Interviewer: The target is the UPF0178 protein CVU89_03090 from Bacillota, or possibly one domain of it: MCRTKEGKFHVISNRSRTDFKIIVDADSCPVKDIVFKTAGEKGVPVVLVSSVSHQMNLEGDNDDITVITVDNIPQAADIQIVNSSAGGDIVITGDYGLAAMVLSKGAVPVSARGFVFTPGNIDRLLVQRHIDARIRRGGGRTKGPKAFGAEDRLRFEKALKKLITERLKQAGQVFD

The starting minibinder is: MEELERALRELKAIQQALFDAYFAASQIYKRVGGLLSEEQARRFEDAIDRLMEAYNDAWLAHGQVKFEYDRRRRQ

In silico complex, binder last:
Amino acid sequence: MCRTKEGKFHVISNRSRTDFKIIVDADSCPVKDIVFKTAGEKGVPVVLVSSVSHQMNLEGDNDDITVITVDNIPQAADIQIVNSSAGGDIVITGDYGLAAMVLSKGAVPVSARGFVFTPGNIDRLLVQRHIDARIRRGGGRTKGPKAFGAEDRLRFEKALKKLITERLKQAGQVFD
Amino acid sequence: MEELERALRELKAIQQALFDAYFAASQIYKRVGGLLSEEQARRFEDAIDRLMEAYNDAWLAHGQVKFEYDRRRRQ
Repeated sequence: MCRTKEGKFHVISNRSRTDFKIIVDADSCPVKDIVFKTAGEKGVPVVLVSSVSHQMNLEGDNDDITVITVDNIPQAADIQIVNSSAGGDIVITGDYGLAAMVLSKGAVPVSARGFVFTPGNIDRLLVQRHIDARIRRGGGRTKGPKAFGAEDRLRFEKALKKLITERLKQAGQVFD
Repeated sequence: MEELERALRELKAIQQALFDAYFAASQIYKRVGGLLSEEQARRFEDAIDRLMEAYNDAWLAHGQVKFEYDRRRRQ
């Protein structure tokens, strides 16, 4: 039941092309190195969306990374990420609005802390963000996010590996 | 097929309960986390992170069962 939907291609057994990819905002993602490592190990392409002047230091086995440069204006990266998203793709984002948009494209948004967004939870998260913003404007306080540390990185890596492995099984990709 | 359909319903309920617990704990922490000692805050955050992991795993399990259900239904 596996189908590829690419415009022009030969039958290729290369691991560098799958029917899904990982999309990352280079300017905001604190775990790009983990994404490159994990995607490289599994043969999953990465699309890196970056504003002008951003540069990547690509090392090791990160040879299936596409960089898309966008203007350094509000929402340019978000628009490009949504336009690049297709069903089954994984999008690394903690932004609830972007997550909602890529969910509508059938993609799976995952935060840098490893939280998986779903259609079943996104509306409540958006409502809560709105409530929190009103509290802050009224002079109230909420605790800010905890510092991003080593445990968060390990948790993200674990979550990402599980997502990729499951997605590859569903696409009919063969593991050793 | 009845076993898979039942599992889908049960996993969906578990997934929802875990999200509810994660979300509630996160909201509590937003209000009181700044009042805790560093060690207390760390333990609370760890509990929230474990709830998130359980939620993710329930979501993955549901997806696994859903994939198998759809595959068999298409035969």

Designer: All structures and outcomes here are computed predictions, not experimental measurements.

Interviewer: The first step puts Phe19Tyr, Gly63Asp and Phe67Gln into the binder. What happens?

Designer: Predicted affinity falls sharply. In the starting design, Phe19 on the binder's first helix nestles against the target's Phe115, Asn121, Arg124 and Leu125. On the second helix, Phe67 rests against target Gln170, which Gly63 only grazes. All three substitutions add polarity, but the variant has no reliable placement on the target, so I can't say which does the harm.

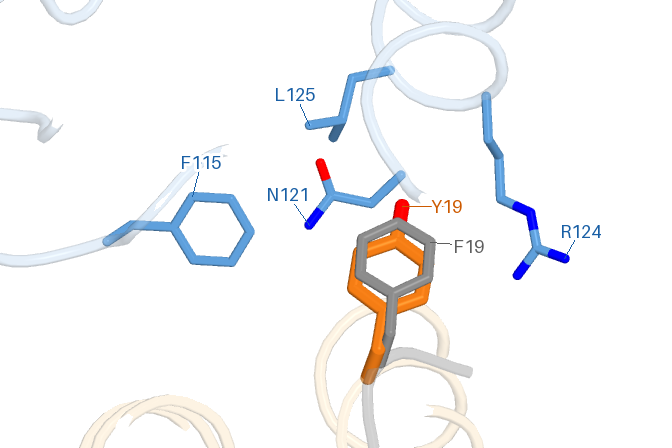
Phe19Tyr beside target Phe115, Asn121, Arg124 and Leu125, with the old side chain gray, the new one orange and target residues blue. Throughout, dashed lines are the polar contacts of just the one model drawn; a bond that most other predictions lack is treated as absent in the text.

Interviewer: What about Phe19Leu, Phe23His and Gly34Tyr, all on the first helix?

Designer: They are predicted to weaken binding greatly. Binder Phe23 normally lies against target Leu125 and Gln128, extending the patch Phe19 covers, while Gly34 just brushes target Lys143. The new contacts are uncertain. Losing two neighboring phenyl rings may strip away nonpolar packing, though the bulky tyrosine could also contribute.

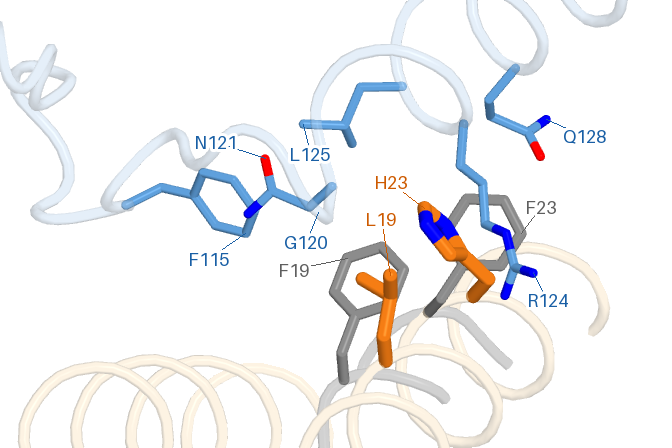
Phe19Leu and Phe23His near target Phe115, Arg124, Leu125 and Gln128.

Interviewer: And Phe23Tyr with Asp57Glu?

Designer: Predicted affinity falls a long way. Binder Tyr23 touches target Arg124 and hydrogen-bonds to Gln128, but leaves Leu125. Binder Glu57 keeps the aspartate's salt bridge to target Lys162. Perhaps a hydrogen bond is poor compensation for uncovering a leucine, but the two substitutions aren't tested separately.

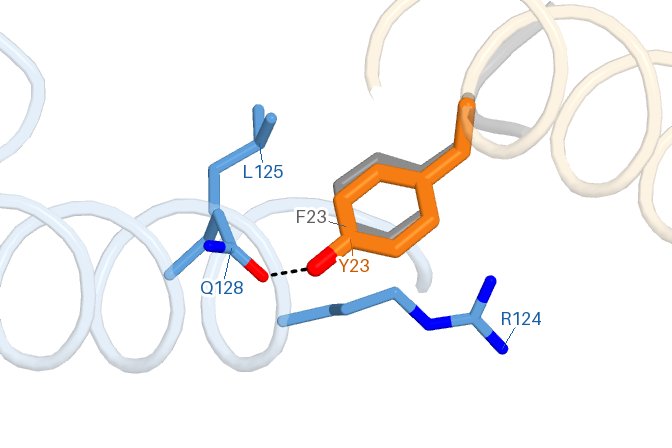
Phe23Tyr with target Arg124, Leu125 and Gln128.

Interviewer: How do Glu45Leu and Gly63Asp fare on the second helix?

Designer: The pair is predicted to weaken binding severely, so the starting design remains the running best. Binder Leu45 still leans on target Lys146, and Asp63 gains a hydrogen bond to target Gln170. Elsewhere, salt bridges disappear between binder Asp49 and target Lys146, and between binder Glu53 and target Arg155. That suggests a disturbed fit along this basic stretch of the target.

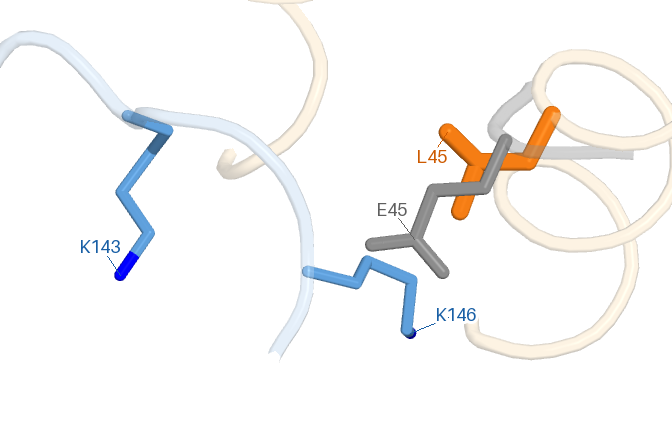
Glu45Leu beside target Lys143 and Lys146.

Interviewer: Next come Gly34Asp, Arg50Glu and Gln64Ser. What do they do?

Designer: Predicted affinity rises, and all three carry forward in the new running best. Binder Asp34 forms a salt bridge with target Lys143, which glycine could not. Ser64 keeps the hydrogen bond to target Glu166 without the glutamine's packing. Position 50 makes no lasting contact either way, though an acid there may suit the basic surface this helix faces. Binder Glu53 also gains a salt bridge to target Lys158, and Phe67 reaches target Gln173. The credit belongs to the set.

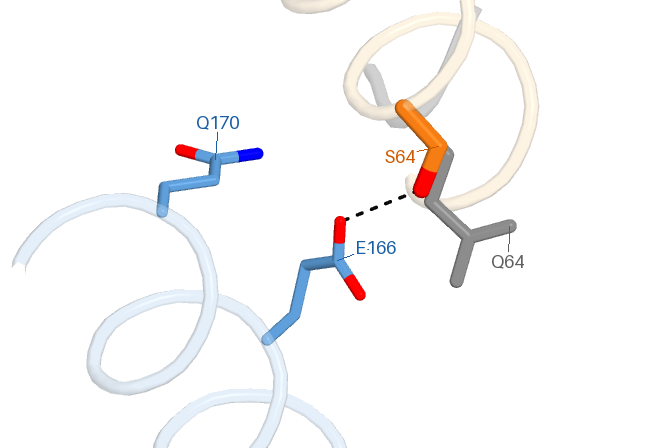
Gln64Ser beside target Glu166 and Gln170.

Interviewer: On that design, what comes of Phe19Arg, Lys30Gln and Glu53Gln?

Designer: A steep fall in predicted affinity, with no dependable bound arrangement. Binder Lys30 ordinarily pairs with target Asp132 and makes a backbone hydrogen bond to Lys143, while binder Glu53 pairs with target Arg155 and Lys158. Glutamine cannot form those salt bridges, and Arg19 would bring positive charge near the target's Arg124. Any of these could matter.

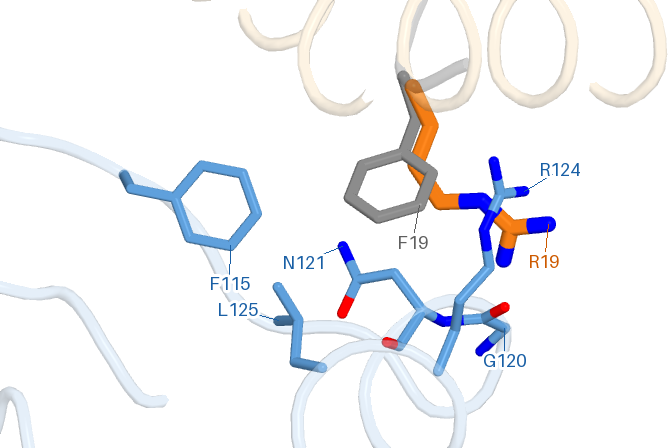
Phe19Arg laid onto the earlier design's pose, near target Phe115, Asn121, Arg124 and Leu125.

Interviewer: What is the effect of Phe19Thr with Asp46Arg?

Designer: It is predicted to weaken binding. The binder's small Thr19 only skims target Asn121 and Arg124, leaving Phe115 and Leu125. Binder Phe23, Met52 and Tyr55 also lose packing against target Gln128, Arg113 and Phe115 respectively, although Tyr55 gains some on Thr118. Arg46 removes an acid from beside target Glu151 but finds no steady partner. Any electrostatic relief seems outweighed by the lost packing.

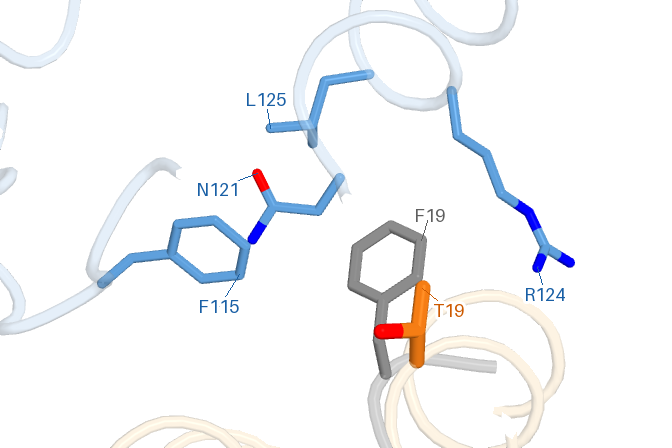
Phe19Thr among target Phe115, Asn121, Arg124 and Leu125.

Interviewer: Where do Glu53Gln and Leu60Arg lead?

Designer: To a large fall in predicted affinity, with the binder sitting differently on the target. In the running best, binder Leu60 lies along target Lys162, Leu163 and Glu166. Arg60 instead pairs with target Asp123 and hydrogen-bonds to the backbone of Pro119. Binder Gln53 trades two salt bridges for a hydrogen bond to the backbone of target Leu126. Losing an acid and adding a base probably makes the original lysine-rich site less hospitable.

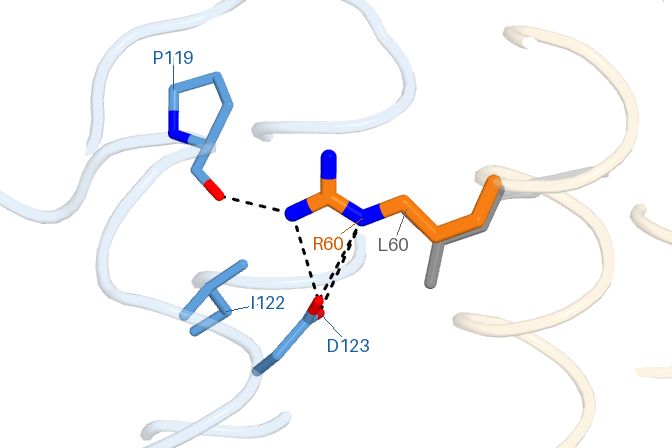
Leu60Arg with the old binder laid onto the new pose, near target Pro119, Ile122 and Asp123.

Interviewer: Suppose Phe19Thr comes with Gly33Asn?

Designer: Then predicted affinity falls heavily. Thr19 again hardly reaches its patch. Binder Asn33 settles against target Lys143, which glycine only grazed, but that lysine loses its packing with binder Tyr29 and its backbone hydrogen bond with Lys30. Binder Gln27 also leaves target Gln128. The asparagine may be displacing the target loop, although it is never tried alone.

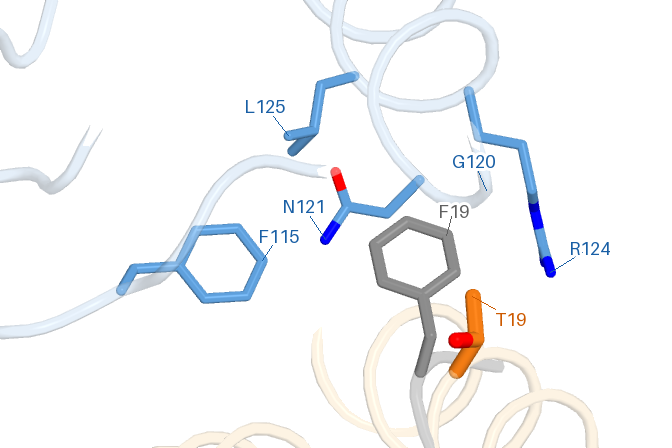
Phe19Thr near target Phe115, Gly120, Asn121, Arg124 and Leu125.

Interviewer: The next step combines Glu45Gln, Asp49Glu and Phe67Leu. How does it compare?

Designer: Predicted affinity falls. Binder Asp49 bridges to both Lys146 and Arg155 of the target. The longer Glu49 keeps only Arg155 and sits near the like charge of target Asp152. Binder Gln45 skims target Lys146 as the glutamate did, and Leu67 retains target Gln170 and Gln173, while Leu60 slips off target Leu163. The acid's reach may matter, but this step doesn't isolate it.

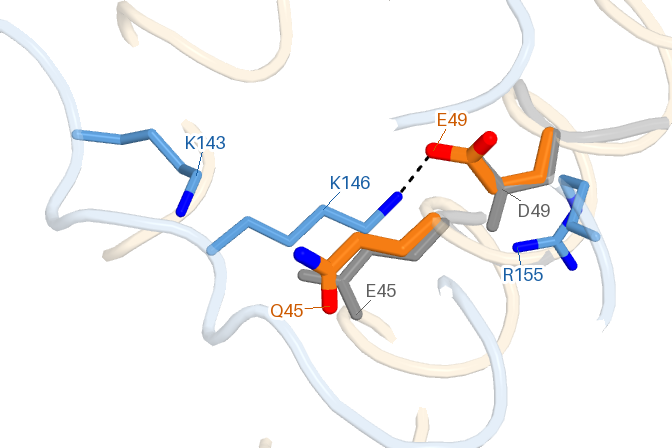
Asp49Glu and Glu45Gln beside target Lys143, Lys146 and Arg155.

Interviewer: What about Met52Phe with Gln75Lys?

Designer: They are predicted to weaken binding drastically, and no trustworthy complex emerges. Binder Met52 fits against target Arg113, Gly114, Phe115 and Arg155, whereas Gln75, at the binder's tip, has no lasting contact. I suspect a rigid ring cannot follow the surface as flexible methionine does, though the added lysine isn't ruled out.

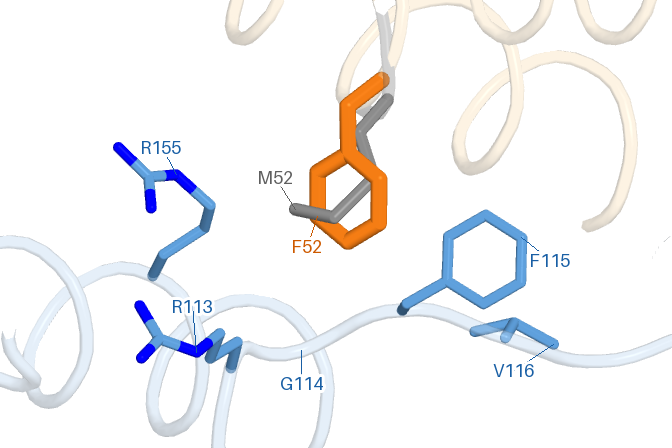
Met52Phe among target Arg113, Gly114, Phe115, Val116 and Arg155.

Interviewer: And Tyr22Leu, Asn56Tyr and Leu60Tyr?

Designer: Predicted affinity falls steeply, leaving the binder's position uncertain. In the running best, binder Tyr22 rests on target Phe115, and Asn56 hydrogen-bonds to the backbone of target Gly114 and Val116. A small amide can both donate and accept such bonds at close range. Tyrosine is unlikely to reproduce that, and another at position 60 may add crowding.

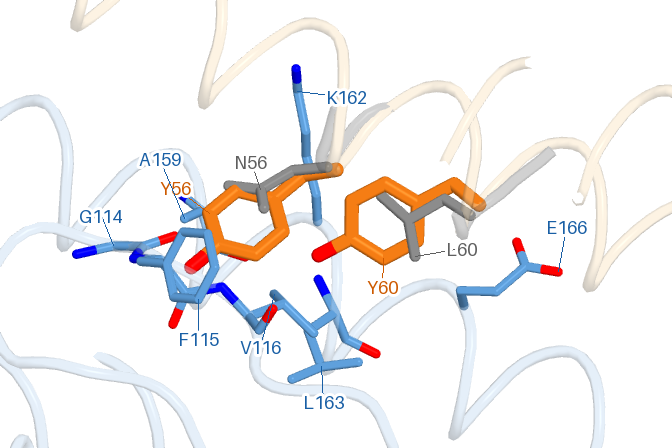
Asn56Tyr and Leu60Tyr laid onto the earlier design's pose, near target Gly114, Val116, Lys162, Leu163 and Glu166.

Interviewer: What happens with Asp34Glu and Asp49Asn?

Designer: Predicted affinity is about unchanged, and the running best stays. Binder Glu34 loses the salt bridge to target Lys143. Binder Asn49 still lies against target Arg155 but no longer pairs by charge with it or Lys146. The contacts don't explain why those losses cost so little. Salt bridges exposed to water often contribute only modestly, which may apply here.

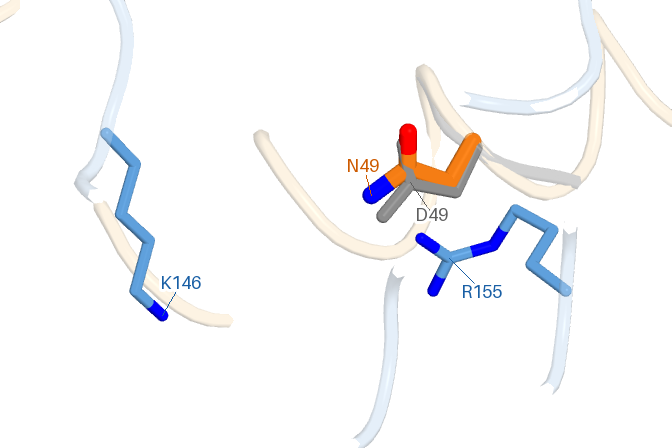
Asp49Asn beside target Lys146 and Arg155.

Interviewer: How about Tyr22Met, Glu45Thr and Ser64Ala?

Designer: That set is predicted to weaken binding greatly, with no convincing placement. It removes the binder's ring at position 22 from target Phe115, and the hydroxyl at 64 that bonds to target Glu166. Binder Glu45 has little contact to lose, so the other two seem likelier causes.

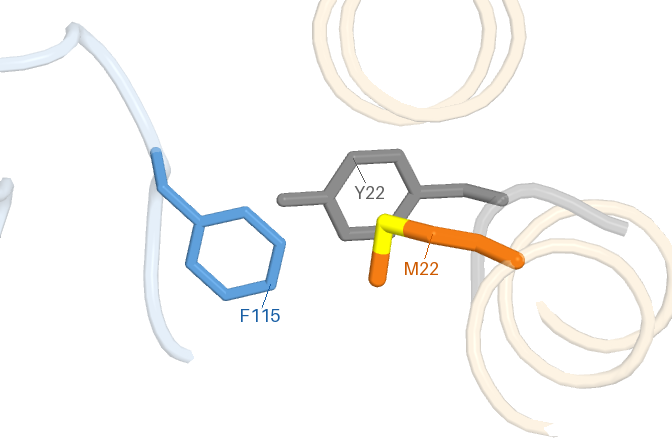
Tyr22Met beside target Phe115.

Interviewer: What do Phe19Asn, Phe23Ile and Leu60Ile do?

Designer: Predicted affinity falls far. Of their former target partners, binder Asn19 keeps only Asn121, Ile23 keeps Arg124 and Leu125 but loses Gln128, and Ile60 keeps only Lys162. Packing thins on both helices, which plausibly explains the result.

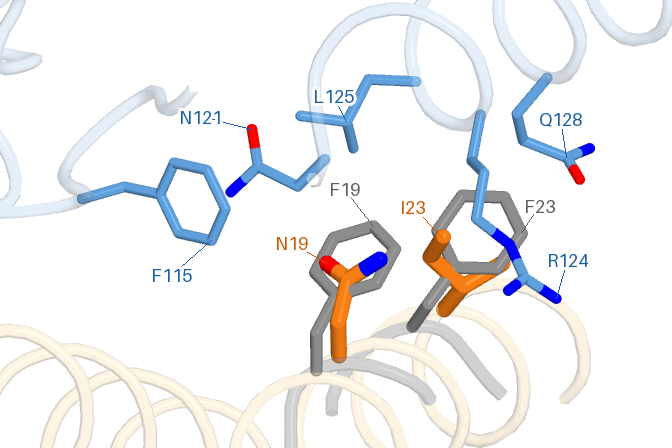
Phe19Asn and Phe23Ile near target Phe115, Asn121, Arg124, Leu125 and Gln128.

Interviewer: And Tyr29Val, Asn56Tyr and Trp59Leu?

Designer: They are predicted to weaken binding severely, and the new contacts can't be trusted. In the running best, binder Tyr29 lies against target Lys143, and Trp59 spans target Val108, Val116, Thr118 and Leu163. Both shrink here. Both variants carrying Asn56Tyr lack a reliable fit, which casts suspicion on losing its backbone bonds without proving it.

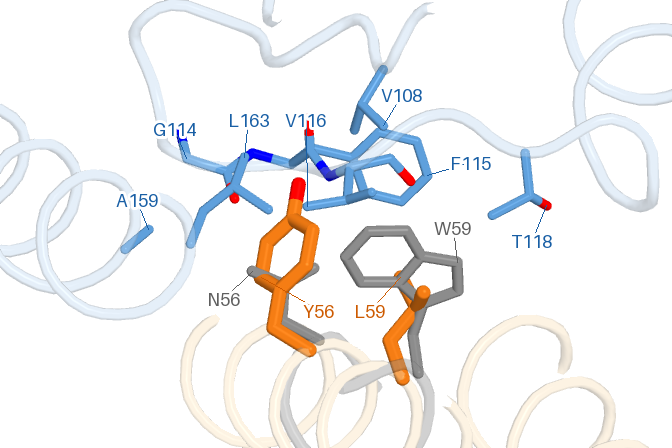
Asn56Tyr and Trp59Leu laid onto the earlier design's pose, near target Val108, Gly114, Val116, Thr118 and Leu163.

Interviewer: What comes of Tyr55His with Trp59Val?

Designer: The pair is predicted to strengthen binding, and both join the running best. Binder His55 keeps the packing on target Phe115 and the hydrogen bond to Asn121, but loses the bond to the Val116 backbone. Binder Val59 touches only target Thr118. With less contact, the gain has no evident explanation. Smaller side chains might let the helix sit more comfortably, but neither can be credited alone.

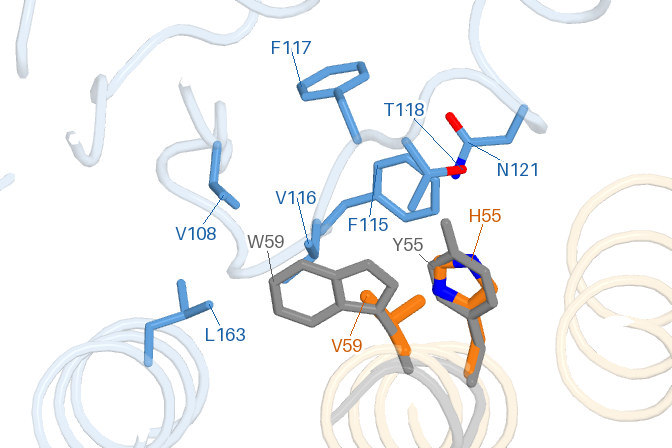
Tyr55His and Trp59Val near target Val108, Phe115, Val116, Thr118, Asn121 and Leu163.

Interviewer: Which design comes out best overall?

Designer: That one, carrying Gly34Asp, Arg50Glu, Tyr55His, Trp59Val and Gln64Ser, with higher predicted affinity than the start: MEELERALRELKAIQQALFDAYFAASQIYKRVGDLLSEEQARRFEDAIDELMEAHNDAVLAHGSVKFEYDRRRRQ

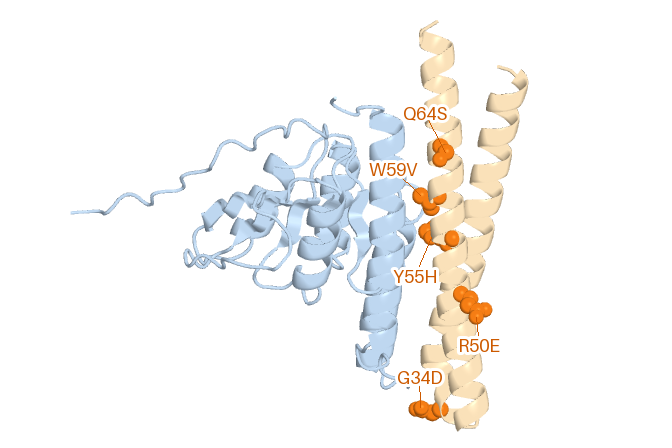
The final complex, with the target pale blue, the binder pale orange and the side chains that differ from the start as orange spheres.

Interviewer: So what does this target want from a binder?

Designer: The predictions favor two helices covering target Phe115 and Leu125, with phenylalanines at binder positions 19 and 23, tyrosine at 22 and flexible methionine at 52. Beside them, binder Asn56 bonds to the target backbone and Leu60 rests on target Lys162 and Leu163. Histidine at 55 together with valine at 59 is preferred to the larger aromatic pair.

Around that core, they favor complementary polar groups: binder Asp20, Glu53 and Asp57 facing target Arg124, Arg155 and Lys162 respectively, Lys30 facing target Asp132, and Ser64 bonding to target Glu166. Aspartates at binder positions 34 and 49 fit too, though their salt bridges appear dispensable.

They disfavor variants that shrink or add polarity to the phenylalanines at 19 and 23, remove the ring at 22, put rings at 52 or 56, neutralize 53 or replace the leucine at 60. Since every step changes several residues, each of these preferences is an inference.